Mutational study of a minibinder against a Knr4/Smi1-like protein

The binder covers a surface of strands and loops on a Knr4/Smi1-like domain-containing protein from Actinomycetes, where small and hydrophobic side chains lie among acidic ones. The starting design is a 71-residue minibinder that lays its fourth helix across this surface, with its first helix and connecting loops at the margins. All structures and reported effects on binding come from computation rather than experiment.

Target sequence: MDPMDTERADPADLDTLRAAFPPELRRPPLGWEAVHAFESEQGVVLPEPYRTMVAEICDGSGEGPADVDGLIPLERLPADWGPDTGQRAPAKPFPLTEAWVWEDDPRPYEELEPLIDEVGNDGSIVLGTDGCGLYWHLVVTGAQRGRIWAVSDVGAAPAEEEPGFADWVAHWAKSR

Starting binder sequence: KRTKETAERQLAFVEKLAKKHPDYFDDELLEGIEEFLETEEDVDFFDFDEFDDLSEYQKIMVKQYIRKAQQ

This is the structural model for those sequences.
Amino acid sequence: MDPMDTERADPADLDTLRAAFPPELRRPPLGWEAVHAFESEQGVVLPEPYRTMVAEICDGSGEGPADVDGLIPLERLPADWGPDTGQRAPAKPFPLTEAWVWEDDPRPYEELEPLIDEVGNDGSIVLGTDGCGLYWHLVVTGAQRGRIWAVSDVGAAPAEEEPGFADWVAHWAKSR
Amino acid sequence: KRTKETAERQLAFVEKLAKKHPDYFDDELLEGIEEFLETEEDVDFFDFDEFDDLSEYQKIMVKQYIRKAQQ
């Protein structure tokens, strides 16, 4: 396949990402071969501009929108990853379309636990953590594909002012 | 009553929230969080109804950050 036949992220979004992550903070990019291998293995197509960023700019960074260890590499989980009592399944649809504070849900925990596990494990990749059980997800499969979500011990909600990856990075870069 | 060391750590934590999340944590909410931390009560006693138009996202962030500050 001719590389020029493949649509790419908006060049302006890529310029924004390069400005946000100075070269000394960037982890090496994966390259397209590794990104395609990940996508084939997991059964997903990563949302732009995150996809091109990981392939061409950086696979993570020492500083980023998440408080702890910045932006983590595509194939890693945060060191304190606690929801992983099940199998991660990025190809299954992310189960939520709106915020859910399960701590306030009156149902017994035994009924909630499998749904909470799906929120943590299905349809997303994990971009980083603010610590204390708060994780930032990028949805890759389902109706919320491309959205940034906060997923925590008490609930999950989409980021309201930073709906996509570029917005999420740009907001952080402006406020740092 | 909390210790001086704990109070200083919690104040530094609230100041970090104000800098990082100015769009989600206005001065009234931050003041509410700081005042709540002085009580040393369980986060379940935080009165979200005293604050106008908090989103579920803001409620999640408040709950998680109060718990973090109390550890």

Each design mutates the template, meaning the best binder so far, and is compared with it. Residues belong to the binder unless attributed to the target.

The first design is K19F/D23E/Y65F. Lys19 and Asp23 only graze target Ser175 and His171, respectively, while Tyr65, on the fourth helix, hydrogen-bonds to target Asp130 and rests against target Leu134. Carrying these mutations, the binder is predicted to interact more weakly than the template. Neither phenylalanine finds a steady contact, and Glu23 hydrogen-bonds to target His171 but approaches the like charge of target Glu162. That repulsion and the lost tyrosine hydroxyl are both plausible costs.

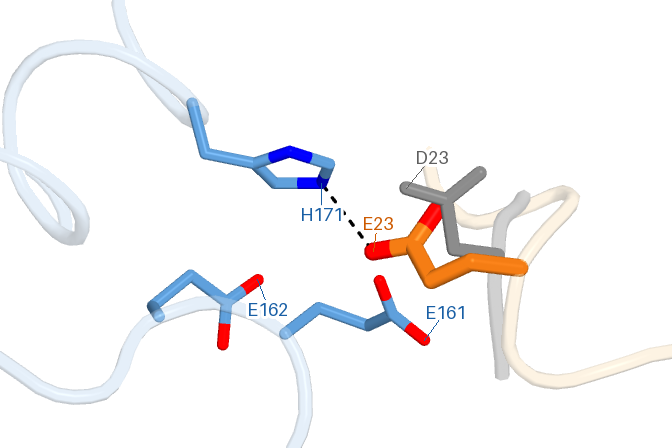
D23E beside target Glu161, Glu162 and His171, with the old side chain gray, the new one orange and target residues blue. These views use one predicted model apiece and draw its polar contacts as dashes; the text goes by what most predictions agree on, which may be fewer bonds.

T6E/Y57D/I60L changes Thr6, which has no steady target contact, and two fourth-helix residues. Tyr57 lies against target Trp136, Ala150, Ala157, Ala159 and Glu160, and Ile60 covers target Val101 and the stretch from Val154 to Ala157. The predicted classification is strongly affinity-reducing. No reliable pose emerges, perhaps because aspartate puts a charge into a largely nonpolar pocket beside a glutamate.

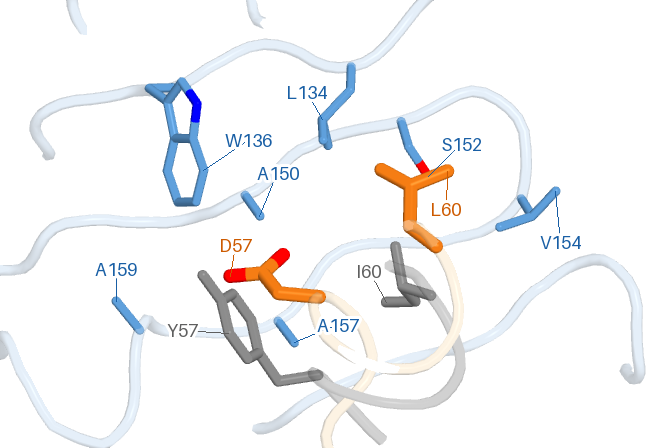
Y57D/I60L overlaid on the template's pose, near target Trp136, Ala150, Val154 and Ala157.

In K20E/I60T/K63Y, Ile60 changes alongside Lys20, which forms salt bridges with target Asp67 and Asp130, and Lys63, which pairs with target Glu103 and Asp104. This design is modelled as much looser than the template. Its placement is uncertain, but reversing a charge beside aspartates and making position 60 more polar could both contribute.

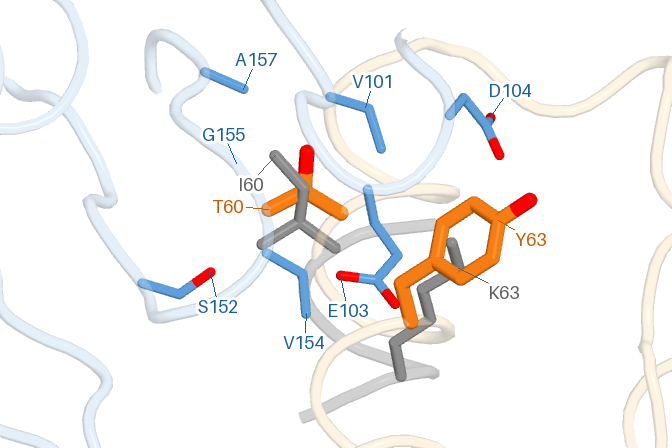
I60T/K63Y with target Val101, Glu103, Asp104 and Val154.

Y57F/I60V/R67K revisits Tyr57 and Ile60 in their nonpolar sites and replaces Arg67, the partner of target Glu103. The computed effect on binding is highly favorable, and this design becomes the template. Phe57 keeps the tyrosine's contacts, Val60 settles on target Gly155 and Ala156, and Lys67 retains the salt bridge. Elsewhere, His21 and Asp23 gain hydrogen bonds to target Asp130 and His171, respectively. Trimming the side chains may let the helix seat better, although no single mutation can be credited.

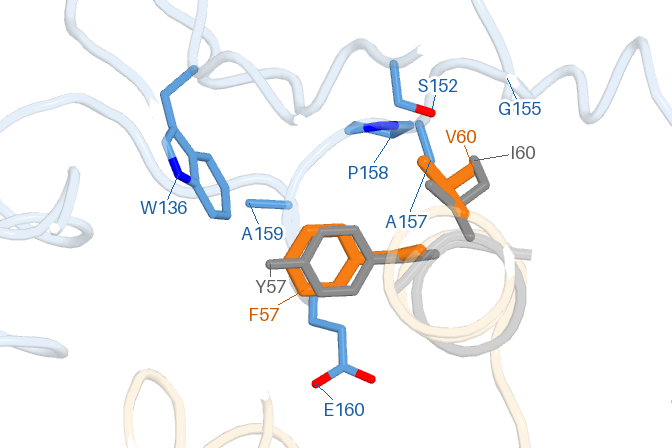
Y57F/I60V with target Trp136, Gly155, Ala157 and Ala159.

P22N/S55K/Y65L replaces Pro22, a loop residue that brushes target Ser175, together with Ser55 and Tyr65, which hydrogen-bond to target Glu160 and Asp130, respectively. The combination is predicted to be very detrimental to binding. The complex cannot be modelled with confidence, though losing both hydroxyl groups is a reasonable explanation.

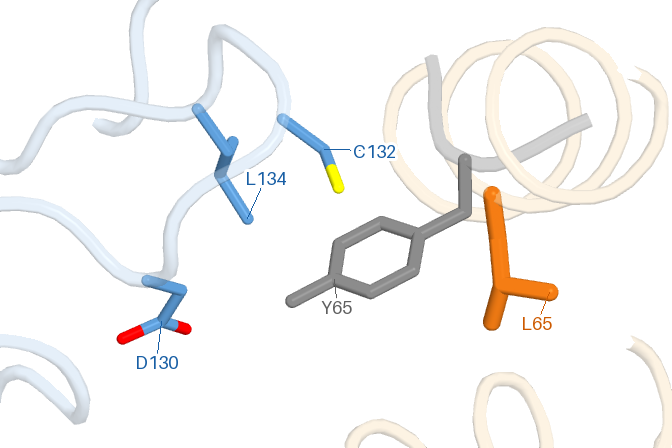
Y65L with target Asp130, Cys132 and Leu134.

F13Y/Q58D/K68M alters Phe13 and Lys68, both touching target Cys132, and Gln58, which has no steady partner. The resulting interaction is expected to be far weaker than the template's. Met68 still touches the cysteine, but Tyr13 and Asp58 make no lasting contact. Lys20 loses target Asp67 and His21 its bond to target Asp130, suggesting an indirect disturbance, possibly from making the binder more negative against an acidic surface.

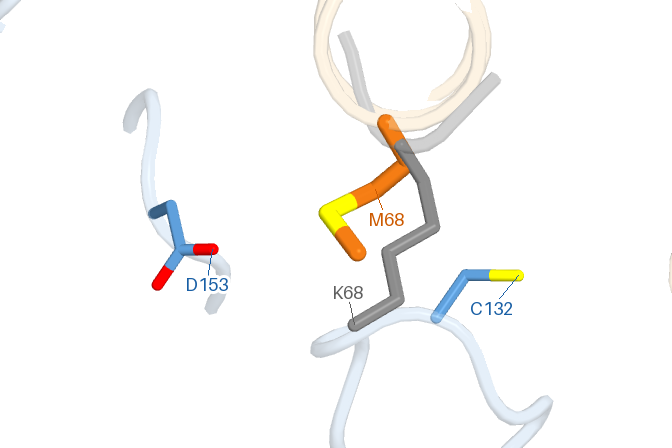
K68M with target Cys132 and Asp153.

Y24V/Q58N/V60W changes Gln58 again, along with Tyr24, a loop residue skimming target Ala159 and His171, and Val60, which sits on target Gly155 and Ala156. Modelling classes this mutant as sharply affinity-reducing. It has no dependable pose, and tryptophan is probably too large for a site so near the target's backbone.

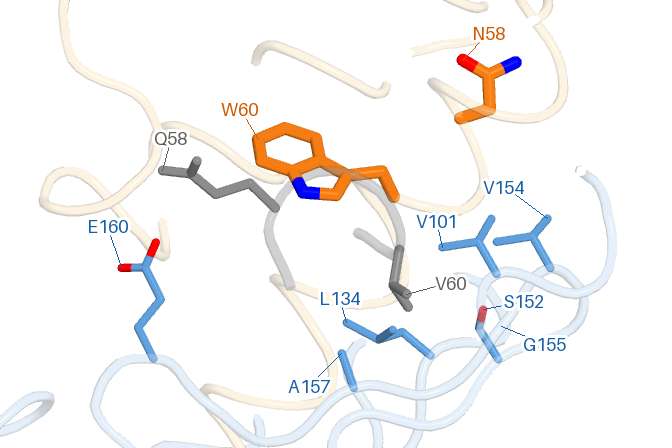
V60W/Q58N overlaid on the template's pose, near target Ser152, Val154, Gly155 and Ala157.

K20R/P22D/S55D concerns Lys20, which binds target Asp67 and the backbone of target Asp130, Pro22 near target Ser175, and Ser55, bonded to target Glu160. Binding is predicted to be considerably looser. Arg20 keeps the salt bridge but not the backbone bond, Asp22 remains peripheral, and Met61 leaves target Trp136. Asp55 lies against target Glu160 without a hydrogen bond, where neighbouring carboxylates would be expected to repel.

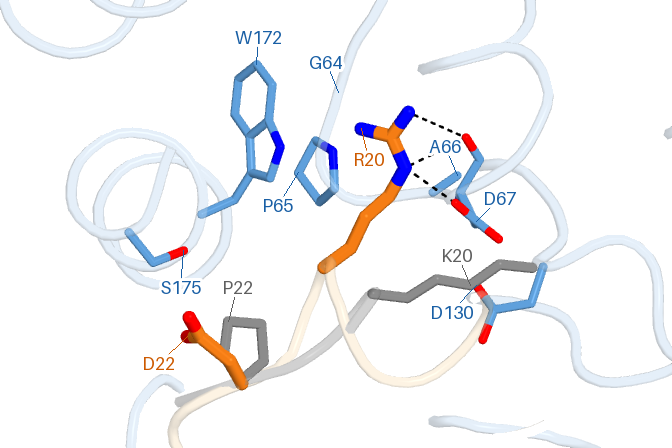
K20R/P22D with target Asp67, Asp130 and Ser175.

Y24I/F57K/K63H replaces the peripheral Tyr24, Phe57 in the pocket by target Trp136, and Lys63, paired with target Glu103 and Asp104. The computed verdict is strongly unfavorable. No convincing complex results, and burying a charged lysine in place of the aromatic ring is a likely cause.

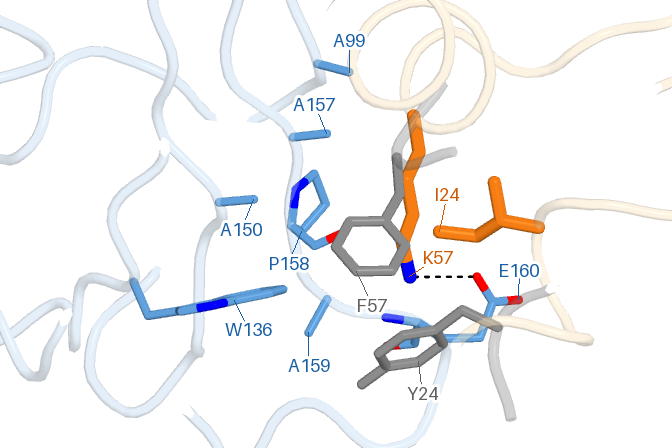
F57K/Y24I with target Trp136, Ala150, Ala157 and Glu160.

E56K/F57L/V60W changes Glu56, which rests on target Ala99, as well as Phe57 and Val60 at the centre of the interface. Relative to the template, it is likely to be highly detrimental to binding. The pose is again unresolved. Leucine may fill the pocket less well than a flat ring, while Trp60 may crowd the target.

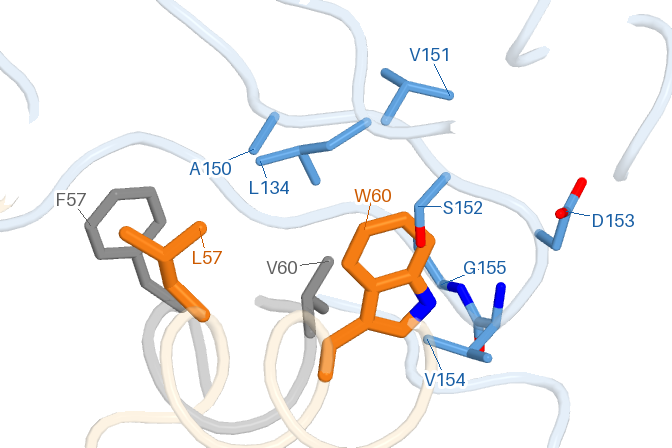
V60W/F57L overlaid on the template's pose, near target Leu134, Ala150, Ser152 and Gly155.

K16R/Y24A/F57W combines changes to Lys16, barely in reach of target Cys132, the lightly engaged Tyr24 and the pocket residue Phe57. With these, the binder forms a weaker predicted interaction than the template. Arg16 remains marginal, and Ala24 makes a backbone hydrogen bond to target Glu161. Trp57 also reaches that glutamate but loses target Trp136 and Ala150, suggesting that the larger ring cannot sit as deeply.

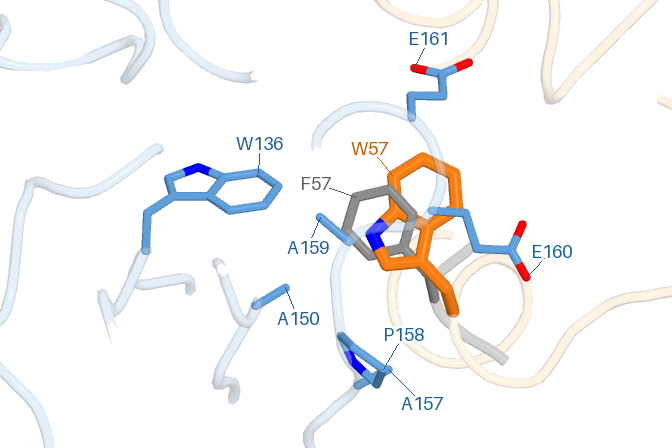
F57W with target Trp136, Ala150, Ala157 and Glu161.

S55E/E56Y/K67R alters Ser55, Glu56 and Lys67, which contact target Glu160, Ala99 and Glu103, respectively. Its computed classification is markedly affinity-reducing. Tyr56 and Arg67 retain their partners, the arginine adding target Val154, whereas Glu55 has no steady contact. As with the aspartate earlier, an acid at position 55 seems a poor replacement for a hydrogen-bond donor.

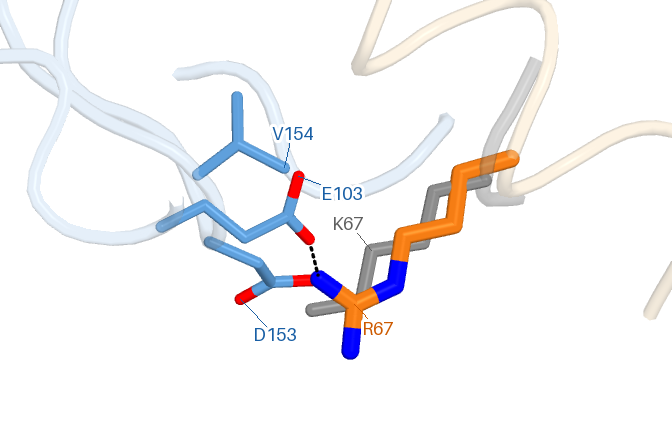
K67R with target Glu103, Asp153 and Val154.

F46Q/K63Y/K68S replaces Phe46, a loop residue with no steady target contact, Lys63, salt-bridged to target Glu103 and Asp104, and Lys68, which touches target Cys132. The design is predicted to be tighter and becomes the template. Gln46 only grazes the acidic pair, Ser68 keeps the cysteine contact, and Tyr63 lies across target Val101, Glu103 and Val154. Phe45 now meets target Glu103 and Lys59 pairs with target Asp104, which may compensate for the lost salt bridges. K63Y was also in the K20E/I60T/K63Y design, whose predicted loss may therefore owe more to the other mutations.

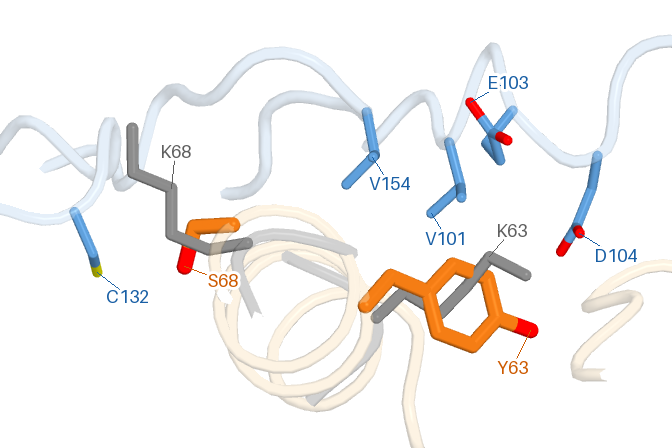
K63Y/K68S with target Val101, Glu103, Cys132 and Val154.

P22R/Y24E/K67F changes Pro22 near target Ser175, Tyr24, now resting on target His171, and Lys67, paired with target Glu103. The modelled effect on binding is very unfavorable. Arg22 finds no partner, Glu24 approaches target Glu162, and Phe67 trades the salt bridge for packing on target Asp153 and Val154. His21 and Tyr65 also lose their bonds to target Asp130. Poorer charge complementarity probably contributes.

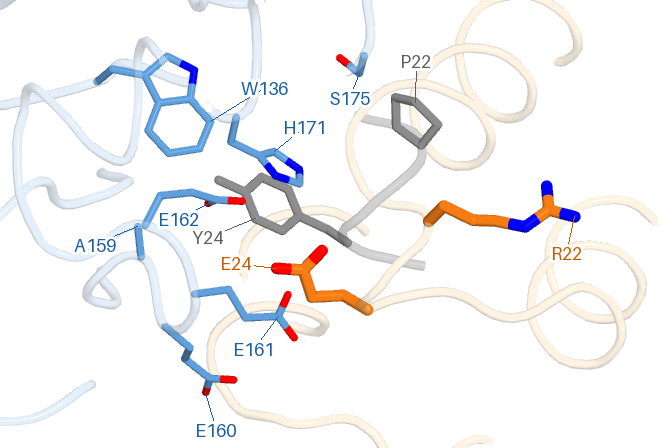
Y24E/P22R with target Glu162, His171 and Ser175.

H21Y/Y24E/E56P involves His21, which bonds to target Asp130 and touches target Trp136, Tyr24 on target His171, and Glu56 on target Ala99 and Val101. It is expected to be severely detrimental to binding. Tyr21 moves to target His171, Glu24 lies near target Glu161, and Pro56 keeps only the alanine contact. The lost histidine bond and another acid among the target's glutamates are the likeliest liabilities.

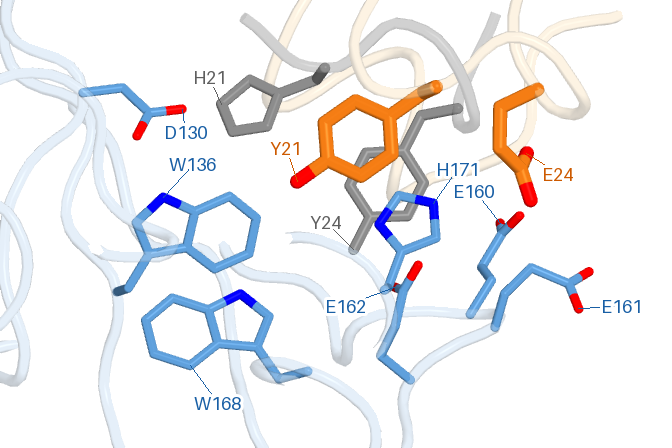
Y24E/H21Y with target Asp130, Trp136, Glu161 and His171.

Q46L/F57A/Q64M replaces the marginal Gln46, the pocket residue Phe57 and Gln64, which hydrogen-bonds to the backbone of target Cys132 and Asp153. This binder is computed to interact far more weakly than the template. It has no trustworthy pose. Alanine would leave the pocket mostly empty, and methionine cannot reproduce the amide's hydrogen bonds.

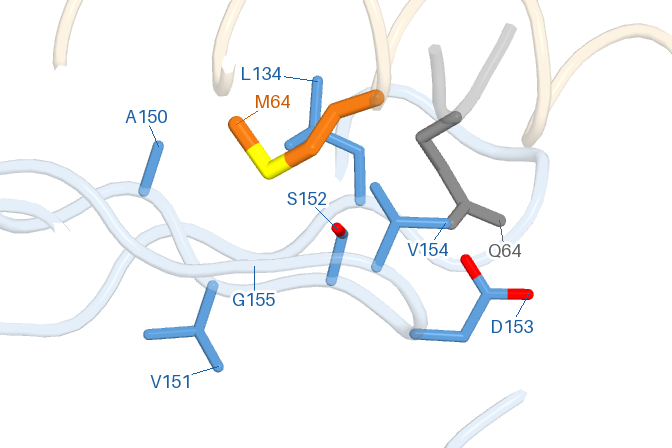
Q64M with target Leu134, Ser152 and Asp153.

Y24L/E56W/Q64H again changes Gln64, with its backbone bonds, together with Tyr24 on target His171 and Glu56 on target Ala99 and Val101. The prediction places it as strongly affinity-reducing. Leu24 shifts to target Glu160 and Glu161, Trp56 keeps the existing contacts, and His21 loses its bond to target Asp130. His64 occupies much the same site as glutamine without its hydrogen bonds, suggesting that packing alone is insufficient there.

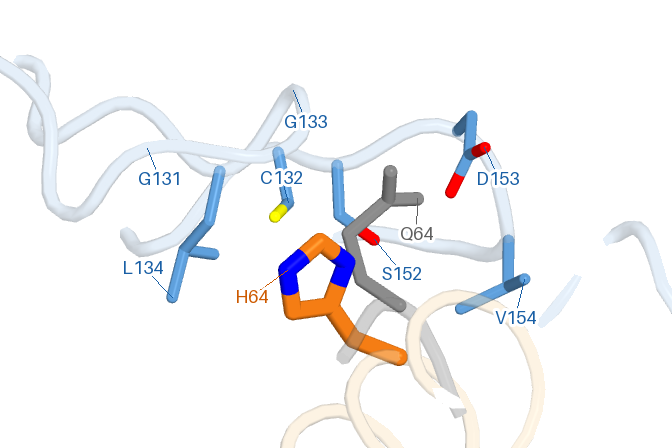
Q64H with target Cys132, Gly133, Leu134 and Ser152.

F13S/F36V/E56P alters Phe13 and Phe36, on the first and second helices and without steady target contacts in this template, and Glu56 on target Ala99 and Val101. Binding is predicted to be tighter, and the design becomes the template. Ser13 and Val36 make no steady contact either, Pro56 touches target Ala99, and Gln64 gains a further hydrogen bond to target Asp153. The contacts explain little of the gain. Proline may suit the start of the fourth helix while removing a negative charge, but its share is uncertain, since it also occurred in the much weaker predicted binder H21Y/Y24E/E56P.

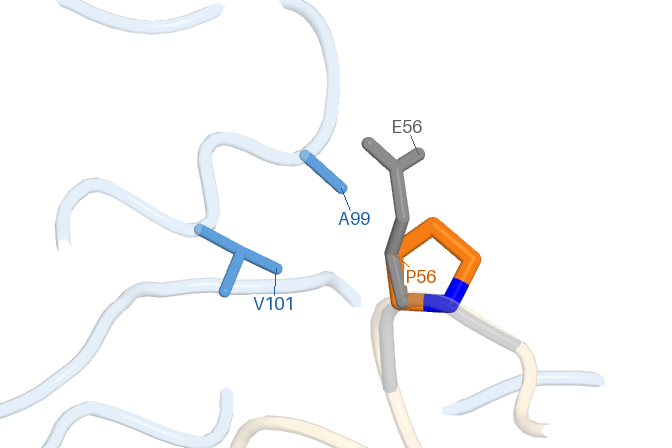
E56P with target Ala99 and Val101.

The best design overall thus combines Y57F/I60V/R67K, F46Q/K63Y/K68S and F13S/F36V/E56P. Its interface is confidently modelled, and its predicted binding is far better than that of the starting design.

Final binder sequence: KRTKETAERQLASVEKLAKKHPDYFDDELLEGIEEVLETEEDVDFQDFDEFDDLSPFQKVMVYQYIKSAQQ

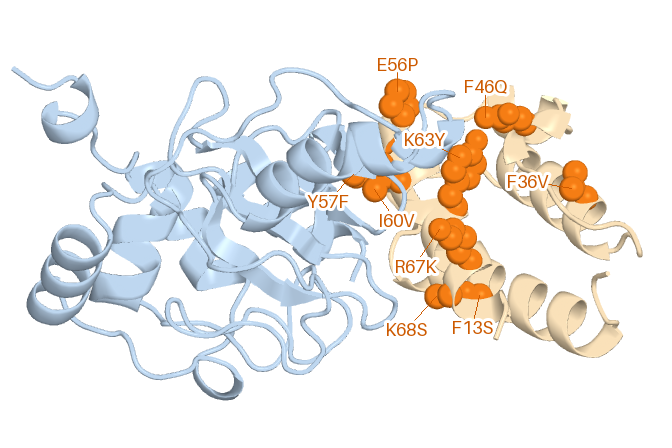
The final complex, with the target pale blue, the binder pale orange and side chains that differ from the start as orange spheres.

Because the mutations came in groups, preferences at single positions remain inferences. The predictions favor a fourth helix with a closely fitted nonpolar face: phenylalanine at 57 in the pocket of target Trp136, Ala150 and Ala157, a compact valine at 60 over target Gly155 and Ala156, and Met61 against target Leu134 and Trp136. Tyrosine suits position 63, beside target Val101 and Val154, and proline is accommodated at 56.

Around this core, the predictions favor hydrogen-bond donors and positive charges. Gln64 binds the target's backbone, His21 and Tyr65 bind target Asp130, Ser55 binds target Glu160, and Lys59 and Lys67 pair with target Asp104 and Glu103, respectively. Lys20 and Tyr24 cover the margin at target Asp67 and His171. The changes they disfavor are charged, aliphatic or oversized residues at 57, tryptophan at 60, loss of the amide at 64 or the hydroxyl at 65, and acids at 20, 24 or 55, where the target presents carboxylates of its own.